# Mutations in a nanobody modelled against a Cohnella ThuA domain-containing protein

The starting design was a nanobody (VHH) that could not be placed with confidence on its target, a ThuA domain-containing protein from Cohnella. All structures and binding outcomes described here were computed predictions, not experimental measurements.

Target sequence: MSNKGKALVLGDYTNFKYHQLPNMDLPVTDLLRDFLETVCTEDYDQLRAENIGQYDLVISYTDCWRRELPDEQVQGLLGYVRNGGGLLVIHSGISLQTSDELMRMMGARLNGHPPYGILEIRPVATGHEIVRDIEPFTVTDEPYQFDFVDGLETTILLDYEYDGKQWPAGWTHPFGEGRVVYLMNGHDGSPFFHPTYREIILRSVKALTGNL

Starting design: QVQLQESGGGLVQAGGSLRLSCAASGGTSDINAMAWFRQAPGKAREFAAGIRLEGGITDYEDSVKGRFTISRDNAKNTMYLQMNSLKPEDTAVYYCAAYGTSNVDLDGFYYAPIYWGKGTQVTVSS

Predicted starting complex, target first:
């Protein structure tokens, strides 16, 4: 009998403005049931160095847009990824960008977005294990727009078209000895039930954990 | 260089009111919004209220909405926070902050402010 690893799923049940953790906690827990036990929590102290080491993966679905994190939480997460940990950031999980250091690690800053609406999400790096053989698919979501950090080895995994221009909808890059994956979709619960998006999430988890 | 000076903090009983002021000086043409953040004991600093300098659009955290009012006097380059119906959990150091002109978003307050004041203590006794 093999033991499953553990994934921290960090977000907000009570202290959110836009994106509550219930949007994704159950469907993601179900998706990962054979691979990782999920620990879904709004306790950001799980990021501290004394706590974060118990997790084989960190998933951010935070809604902390206007809250600075204590330095111990910031340094805990930075150290985790720099020392080989995997970080999956989904949609609002980029709200960790209130820390400039975490923004730089995640690889981009959210600048804003056009209105919620129907988007066609398309694979870009079609040879990459996360998106290989994935067909374009349609979700209803917020078309996030980003400014990217220079000097990272960023691979754009997914994009969408808006007003005649291509916009990233997912990326990955190494960070220290670890790796970051960002996935744009997840304004509400609906993308987490889309079969194609669930496959992309599962592959992202496997890529970040070395196929535990 | 933009400089921000807060005033108006103090001790007040629960249910009372205070008015905070923040005077801005220097290159104020470099900013497009101002805000009040607060840091309660043992907690991270967090957004409380913001105002866009053009158009006067405001936003508030839910915990203060309806009790706090942010405003600005353009002639004096001064931002105010009127705090009514104060509660012990409003006890914090309140910081004036300003956002640069470089980024536009729909909510106007996603990014860390570029300029900060030194803060003013507000203590609400029960």
């Amino acid at each position: 009998m093999s033991n499953k690893g553990k994934a921290l799923v960090l977000g907000d049940y009570t202290n959110f403005k836009y994106h509550q953790l219930p949007n994704m906690d159950l469907p993601v827990t179900d998706l990962l049931r054979d691979f990782l036990e999920t620990v879904c929590t709004e306790d950001y102290d799980q990021l501290r160095a004394e706590n974060i080491g118990q997790y084989d993966l960190v998933i951010s679905y935070t809604d902390c847009w206007r809250r600075e994190l204590p330095d111990e939480q910031v340094q805990g997460l930075l150290g985790y990824v720099r020392n080989g940990g995997g970080l999956l950031v989904i949609h609002s999980g980029i709200s960790l960008q209130t820390s400039d250091e975490l923004m730089r690690m995640m690889g981009a800053r959210l600048n804003g977005h056009p209105p919620y609406g129907i988007l066609e999400i398309r694979p870009v790096a079609t040879g990459h294990e996360i998106v290989r053989d994935i067909e374009p698919f349609t979700v209803t979501d917020e078309p996030y727009q980003f400014d990217f950090v220079d000097g990272l080895e960023t691979t754009i995994l997914l994009d969408y078209e808006y007003d005649g221009k291509q916009w990233p909808a997912g990326w990955t890059h190494p960070f220290g000895e670890g790796r970051v994956v960002y996935l744009m979709n997840g304004h509400d619960g609906s993308p987490f039930f889309h079969p194609t998006y669930r496959e992309i999430i599962l592959r992202s988890v496997k890529a970040l954990t070395g196929n535990l | 260089q933009v400089q921000l000076q807060e005033s108006g903090g103090g001790l007040v009983q629960a249910g009372g009111s205070l008015r905070l002021s923040c005077a801005a000086s220097g290159g104020t043409s470099d900013i497009n919004a101002m805000a009040w953040f607060r840091q309660a004991p043992g907690k991270a600093r967090e957004f409380a209220a913001g105002i866009r300098l053009e158009g006067g659009i405001t936003d508030y955290e839910d915990s203060v909405k309806g009790r706090f009012t942010i405003s600005r006097d353009n002639a004096k380059n001064t931002m105010y926070l009127q705090m009514n119906s104060l509660k012990p959990e409003d006890t914090a150091v309140y910081y004036c902050a300003a956002y640069g002109t470089s980024n536009v978003d729909l909510d106007g307050f996603y990014y860390a402010p570029i300029y900060w004041g030194k803060g003013t203590q507000v203590t609400v006794s029960s």

Residues are numbered sequentially along each chain, not by an antibody scheme. All mutations were in the binder, and each mutant was built from and compared with the reference, the best design up to that point.

## CDR2 and the aromatic stretch of CDR3

The Asp59Tyr mutant, altered in CDR2, lost predicted affinity. Neither it nor the starting design had a reliable pose, so contacts could not explain the cost of replacing a carboxylate with an aromatic ring.

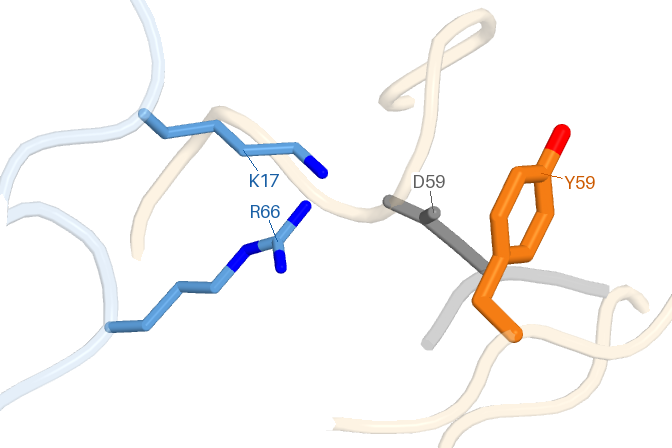
Asp59Tyr near target Lys17 and Arg66, with the old side chain in gray, the new one in orange and target residues in blue. Throughout, dashed lines are the polar contacts of just the one model drawn; the text follows the consensus of the predictions, so the two can differ.

One would expect the CDR3 mutant Tyr110Ser to bind more tightly than the reference. A defined pose emerged, with the serine grazing target Tyr18 and Trp65. A small polar residue may have fitted beside these rings where tyrosine was too bulky. This mutant became the reference.

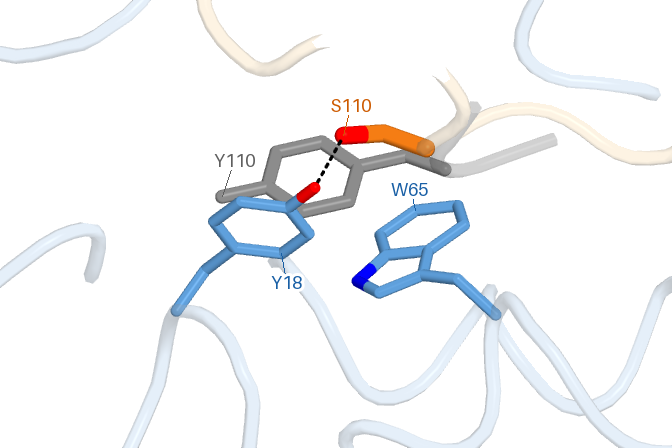
Tyr110Ser beside target Tyr18 and Trp65, with the old binder superposed on the new pose.

Our calculations indicated that Leu106Val with Tyr111Ser, both in CDR3, disfavored complex formation. The leucine had rested on target Pro115, and the tyrosine against target Leu110, Asn111 and Gly112. With both shortened, the pose became uncertain. Lost packing surface was a likely cause, but the blame could not be assigned to either mutation alone.

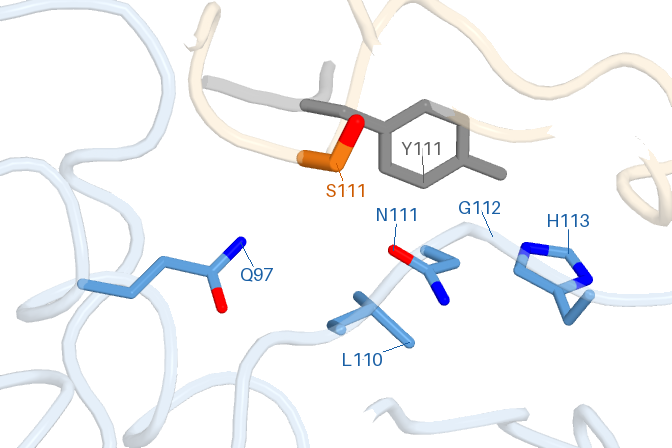
Tyr111Ser near target Leu110, Asn111 and Gly112.

With Phe109Gly in CDR3, predicted binding weakened. The phenylalanine had only brushed target Tyr18 and Arg66, yet without it the binder had no dependable placement. Such light contacts hardly explained the result, and glycine may instead have made the loop too flexible.

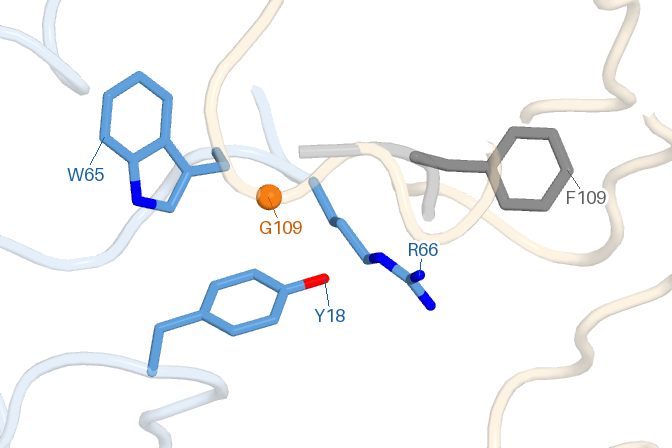
Phe109Gly near target Tyr18, Trp65 and Arg66, with the mutant superposed on the earlier pose.

## The two flanks of CDR3

The Ala112Arg mutant gained predicted affinity. The alanine had made only glancing contact with target Gln97, Thr98 and Arg109. Arginine formed a salt bridge with target Glu68, lay against target Thr98 and hydrogen-bonded to that residue's backbone. Its length and positive charge appeared to reach partners unavailable to a methyl group, and it was carried forward.

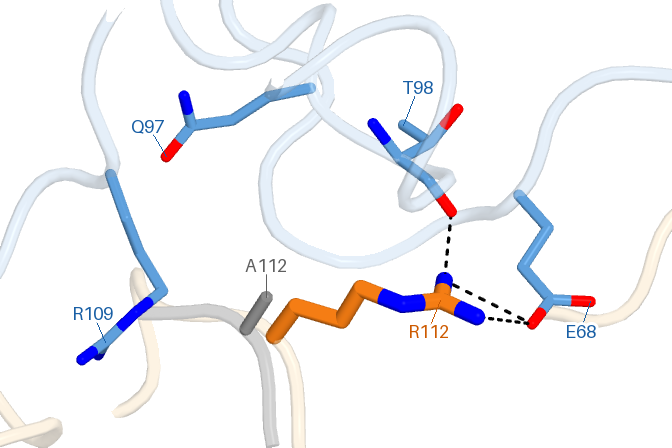
Ala112Arg among target Glu68, Gln97, Thr98 and Arg109.

The Asn103Asp mutant was expected to bind about as tightly as the reference. Both side chains merely skimmed target Asn111, so the added charge had no evident partner. The reference was unchanged.

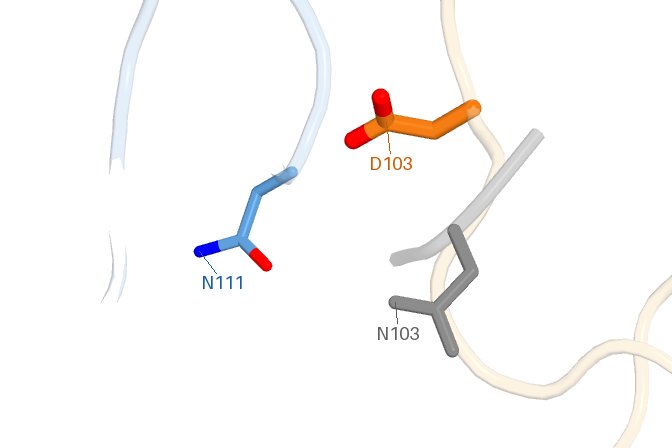
Asn103Asp near target Asn111, with the old binder superposed on the new pose.

Calculations indicated that Tyr111Phe was roughly neutral toward complex formation. The tyrosine had leaned on target Leu110, while phenylalanine covered target Leu110, Asn111 and Gly112. Elsewhere, binder Arg112 lost its salt bridge to target Glu68. The hydroxyl seemed dispensable as long as the ring remained, but the mutation was not adopted.

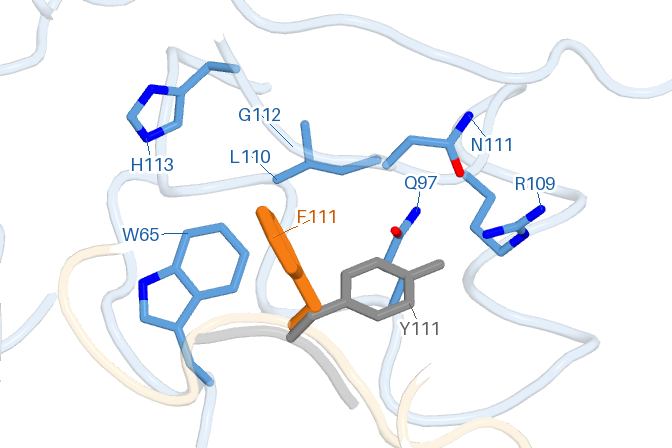
Tyr111Phe beside target Leu110, Asn111 and Gly112.

With Ile57Ser in CDR2 and Ser102Arg in CDR3, predicted binding improved. Position 57 made no persistent target contact with either side chain. At 102, a serine that had scarcely reached target Asn111 gave way to an arginine that lay along it and formed a salt bridge with target Asp147. Binder Tyr111 also gained contact with target Trp65. The new charge pair was a plausible explanation, although no mutant isolated it. Both mutations entered the reference.

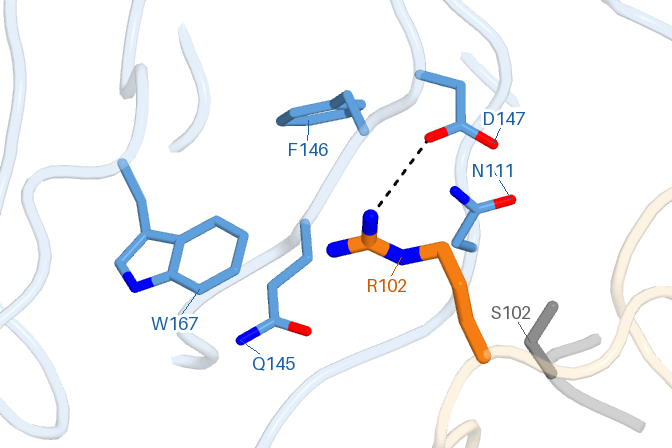
Ser102Arg near target Asn111, Gln145 and Asp147.

The Arg112Ala reversion lost predicted affinity. In this reference, the arginine formed salt bridges with target Glu68 and Asp100, hydrogen-bonded to the backbone of target Thr98 and rested against target Thr98 and Ser99. Alanine only grazed target Gln97 and Arg109, and binder framework residue Glu46 came away from target Arg67. New contacts of binder Asp105 with target His113 and binder Ser110 with target Tyr18 evidently did not compensate, supporting the value of a long cation beside these acidic residues.

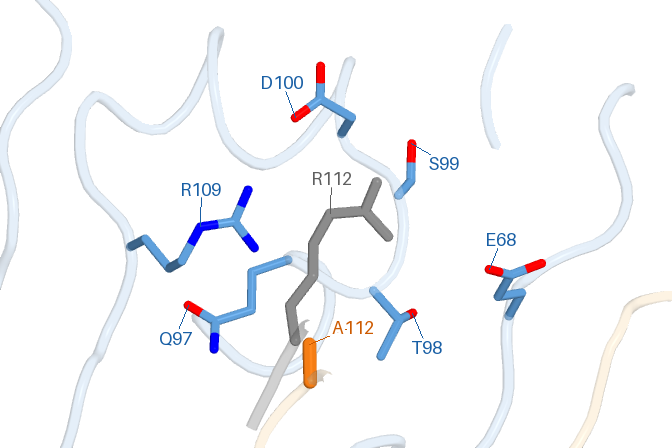
Arg112Ala near target Glu68, Thr98, Ser99 and Asp100.

## CDR3 along target residues 109 to 113

One would expect the Gly100Asn and Ile114His double mutant to bind far more tightly than the reference. The glycine had made no lasting target contact, whereas the asparagine hydrogen-bonded through its backbone to target Asn111. Histidine preserved the isoleucine's packing against target Arg109 and added a hydrogen bond to target Asn111, which an aliphatic side chain cannot make.

Nearby, binder Thr101 gained a hydrogen bond to target Asn111, binder Arg102 paired with it backbone to backbone, and binder Asn103 settled against target His113. The loop appeared to have become better aligned with this strand, though the share due to each mutation was unknown. Both were retained.

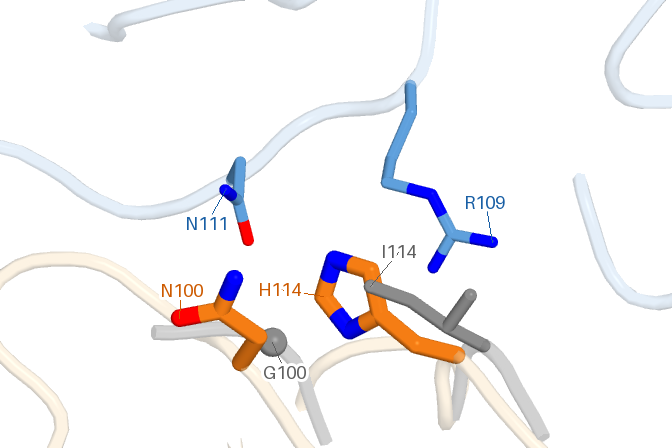
Ile114His and Gly100Asn beside target Arg109 and Asn111.

Our calculations indicated that Asn103Asp with Asp105Ser had little effect on complex formation. The asparagine had lain against target His113 and hydrogen-bonded to its backbone, whereas aspartate only brushed target residues 111 to 113. Neither residue at 105 touched the target consistently. Hydrogen bonds from binder Thr101 to target Asn111 and from the binder Pro113 backbone to target Arg109 also disappeared, without evident cost. The pair was not kept.

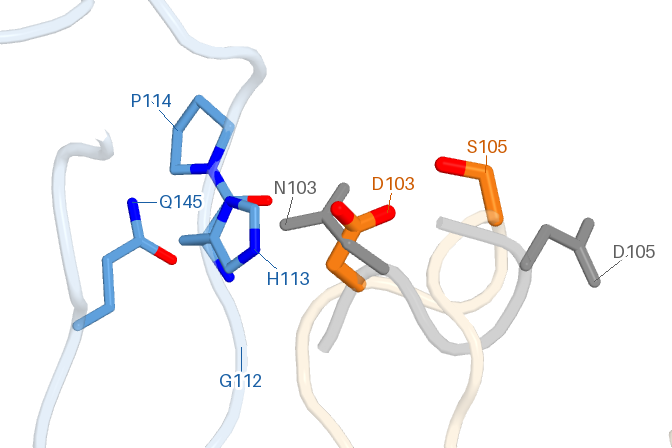
Asn103Asp and Asp105Ser near target Gly112, His113, Pro114 and Gln145.

With Asn103Asp alone, predicted binding held steady. Aspartate, which lacks the amide donor of asparagine, again gave up the hydrogen bond and close packing with target His113. Binder Thr101 and Ser110 lost their hydrogen bonds to target Asn111 and Tyr18, respectively. These interactions seemed individually minor, and comparison with the preceding mutant suggested that Asp105Ser had mattered little. The reference stood.

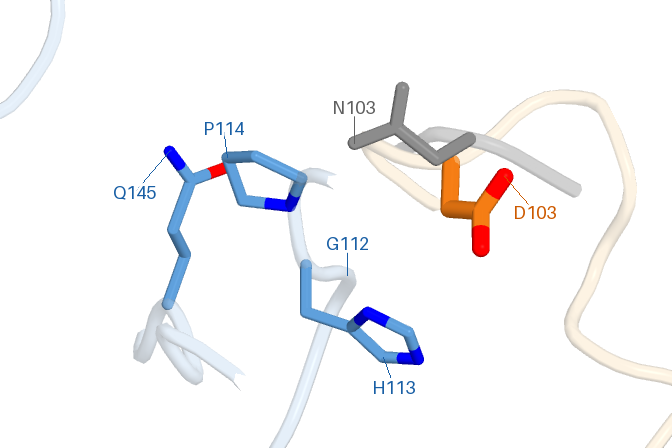
Asn103Asp near target Gly112, His113, Pro114 and Gln145.

The Tyr111His mutant lost predicted affinity. Tyrosine had covered target Leu110 and Gly112, but histidine kept only the Gly112 contact. The hydrogen bonds from binder residues 100 to 102 to target Asn111 were lost, although binder Asp59 gained a salt bridge with target Lys17. Given the earlier tolerance of phenylalanine, the smaller, more polar ring probably suited the leucine poorly and gave the loop less support.

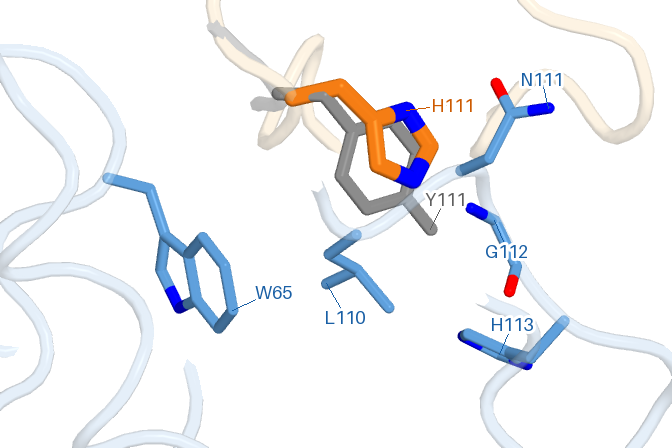
Tyr111His near target Trp65, Leu110, Asn111 and Gly112.

The Thr101Val mutant was expected to bind just as tightly as the reference. Valine, similar in shape but lacking the hydroxyl, kept the packing against target Asn111 and gave up the hydrogen bond. Shape therefore seemed to count for more than polarity here. Threonine remained in the reference.

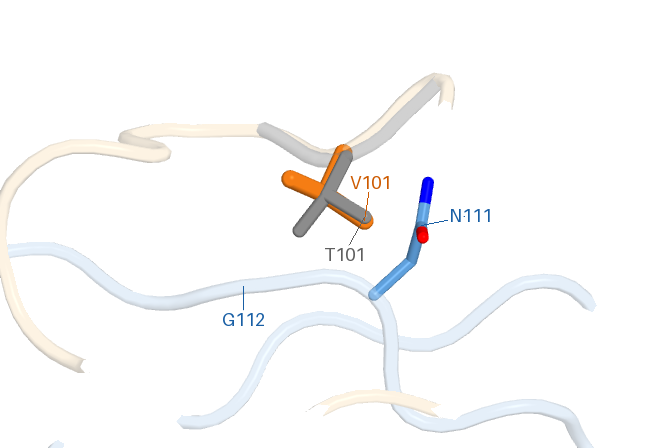
Thr101Val beside target Asn111 and Gly112.

## The central span of CDR3

Calculations indicated that Phe109Pro disfavored complex formation. The phenylalanine had lightly touched target Arg66, while proline had no stable target contact. Binder Ser110 left target Trp65, and binder Thr101 lost its hydrogen bond to target Asn111. Binder Asp59 gained a salt bridge with target Lys17 and binder Asn103 met target Gly112, apparently without offsetting the loss. Since flexible glycine and rigid proline both fared worse, phenylalanine may have helped maintain the loop's shape.

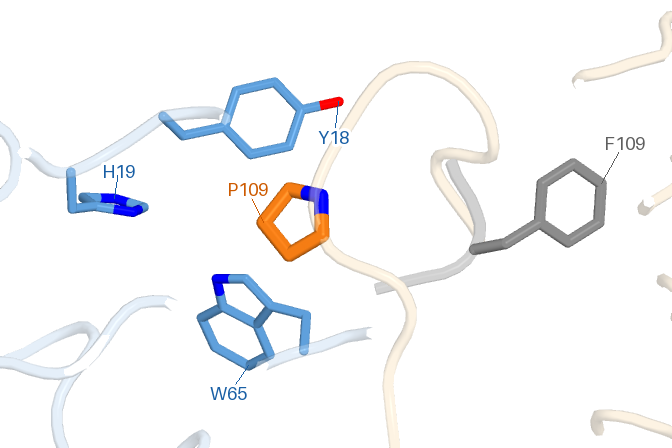
Phe109Pro near target Tyr18, His19 and Trp65, with the old binder superposed on the new pose.

With Asp107Glu and Arg112Asn, predicted binding weakened sharply. The aspartate had hydrogen-bonded to target His113, whereas the longer glutamate only grazed target Tyr18. At 112, asparagine kept the packing on target Thr98 and the backbone hydrogen bond to target Arg109, and it bonded to the backbone of target Gln97 instead of Thr98. It lost the salt bridges to target Glu68 and Asp100 and the contacts with target Ser99 and Met103.

Binder framework residues Ala44 and Glu46 also parted from target Leu69 and Arg67, and binder Asn100 lost its hydrogen bond to target Asn111, while binder Asp59 paired with target Lys17. The earlier alanine reversion suggested that removing the arginine contributed, but the effect of Asp107Glu could not be separated.

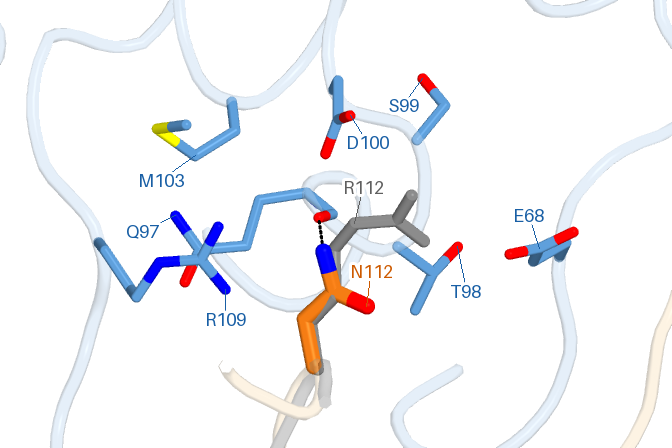
Arg112Asn among target Glu68, Gln97, Thr98, Asp100 and Met103.

The Thr101Ile and Val104Ile double mutant kept its predicted affinity. Isoleucine at 101, like valine, rested on target Asn111 without a hydrogen bond, and position 104 had no regular target contact before or after. Backbone hydrogen bonds from binder Asn100 to target Asn111 and binder Pro113 to target Arg109 were lost. The extra bulk appeared tolerated but brought no advantage, and neither mutation was adopted.

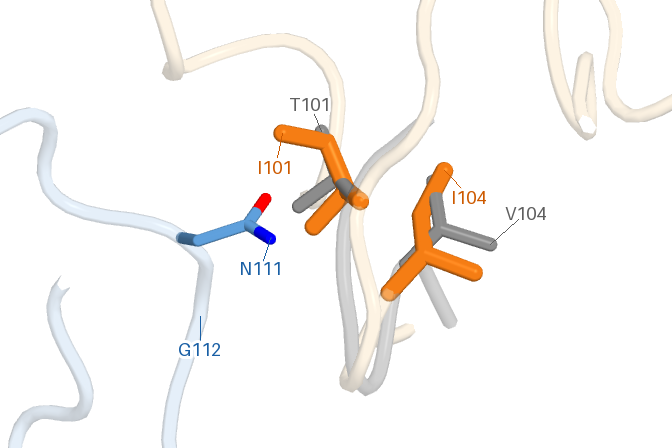
Thr101Ile and Val104Ile near target Asn111 and Gly112.

## The interface as a whole

The best design carried Ile57Ser, Gly100Asn, Ser102Arg, Tyr110Ser, Ala112Arg and Ile114His. It had a confidently modelled interface and was predicted to bind far better than the starting design.

Final design: QVQLQESGGGLVQAGGSLRLSCAASGGTSDINAMAWFRQAPGKAREFAAGIRLEGGSTDYEDSVKGRFTISRDNAKNTMYLQMNSLKPEDTAVYYCAAYNTRNVDLDGFSYRPHYWGKGTQVTVSS

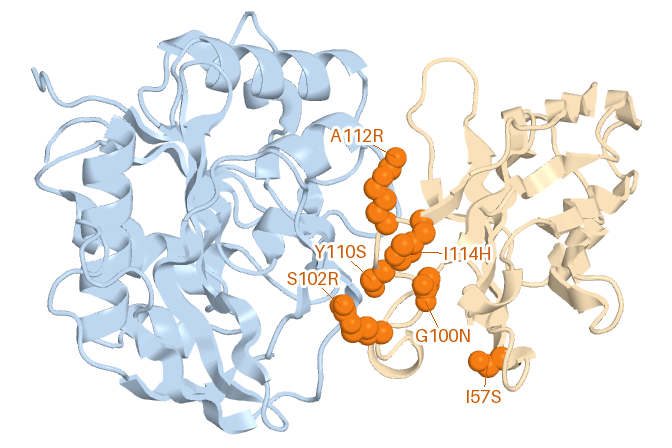
The final complex, with the target in pale blue, the binder in pale orange and side chains that differ from the start as orange spheres.

In this model, CDR3 ran along target residues 109 to 115, while binder framework residues 44 to 47 met the target loop from Arg66 to Leu69. Binder Arg45 formed a salt bridge with target Glu68, and binder Asp59 with target Arg66.

The predictions favored a long, positive side chain at binder position 112, reaching target Glu68 and Asp100, and a large, mostly nonpolar aromatic ring at 111, over target Leu110. They also favored a small residue at 110, beside target Tyr18 and Trp65, and retention of Phe109 and Asp59. Binder Asn100 and His114, hydrogen-bonded to target Asn111, were supported as a pair. So were Arg102, facing target Asp147, and Ser57, which had no steady contact of its own. Binder positions 101 and 103 to 105 tolerated the modest changes tried.

The predictions argued against shortening and neutralizing binder Arg112, placing histidine at 111, using glycine or proline at 109, or putting tyrosine at 59 or 110. Shrinking binder Leu106 and Tyr111 together was also disfavored, as was lengthening Asp107 while replacing Arg112.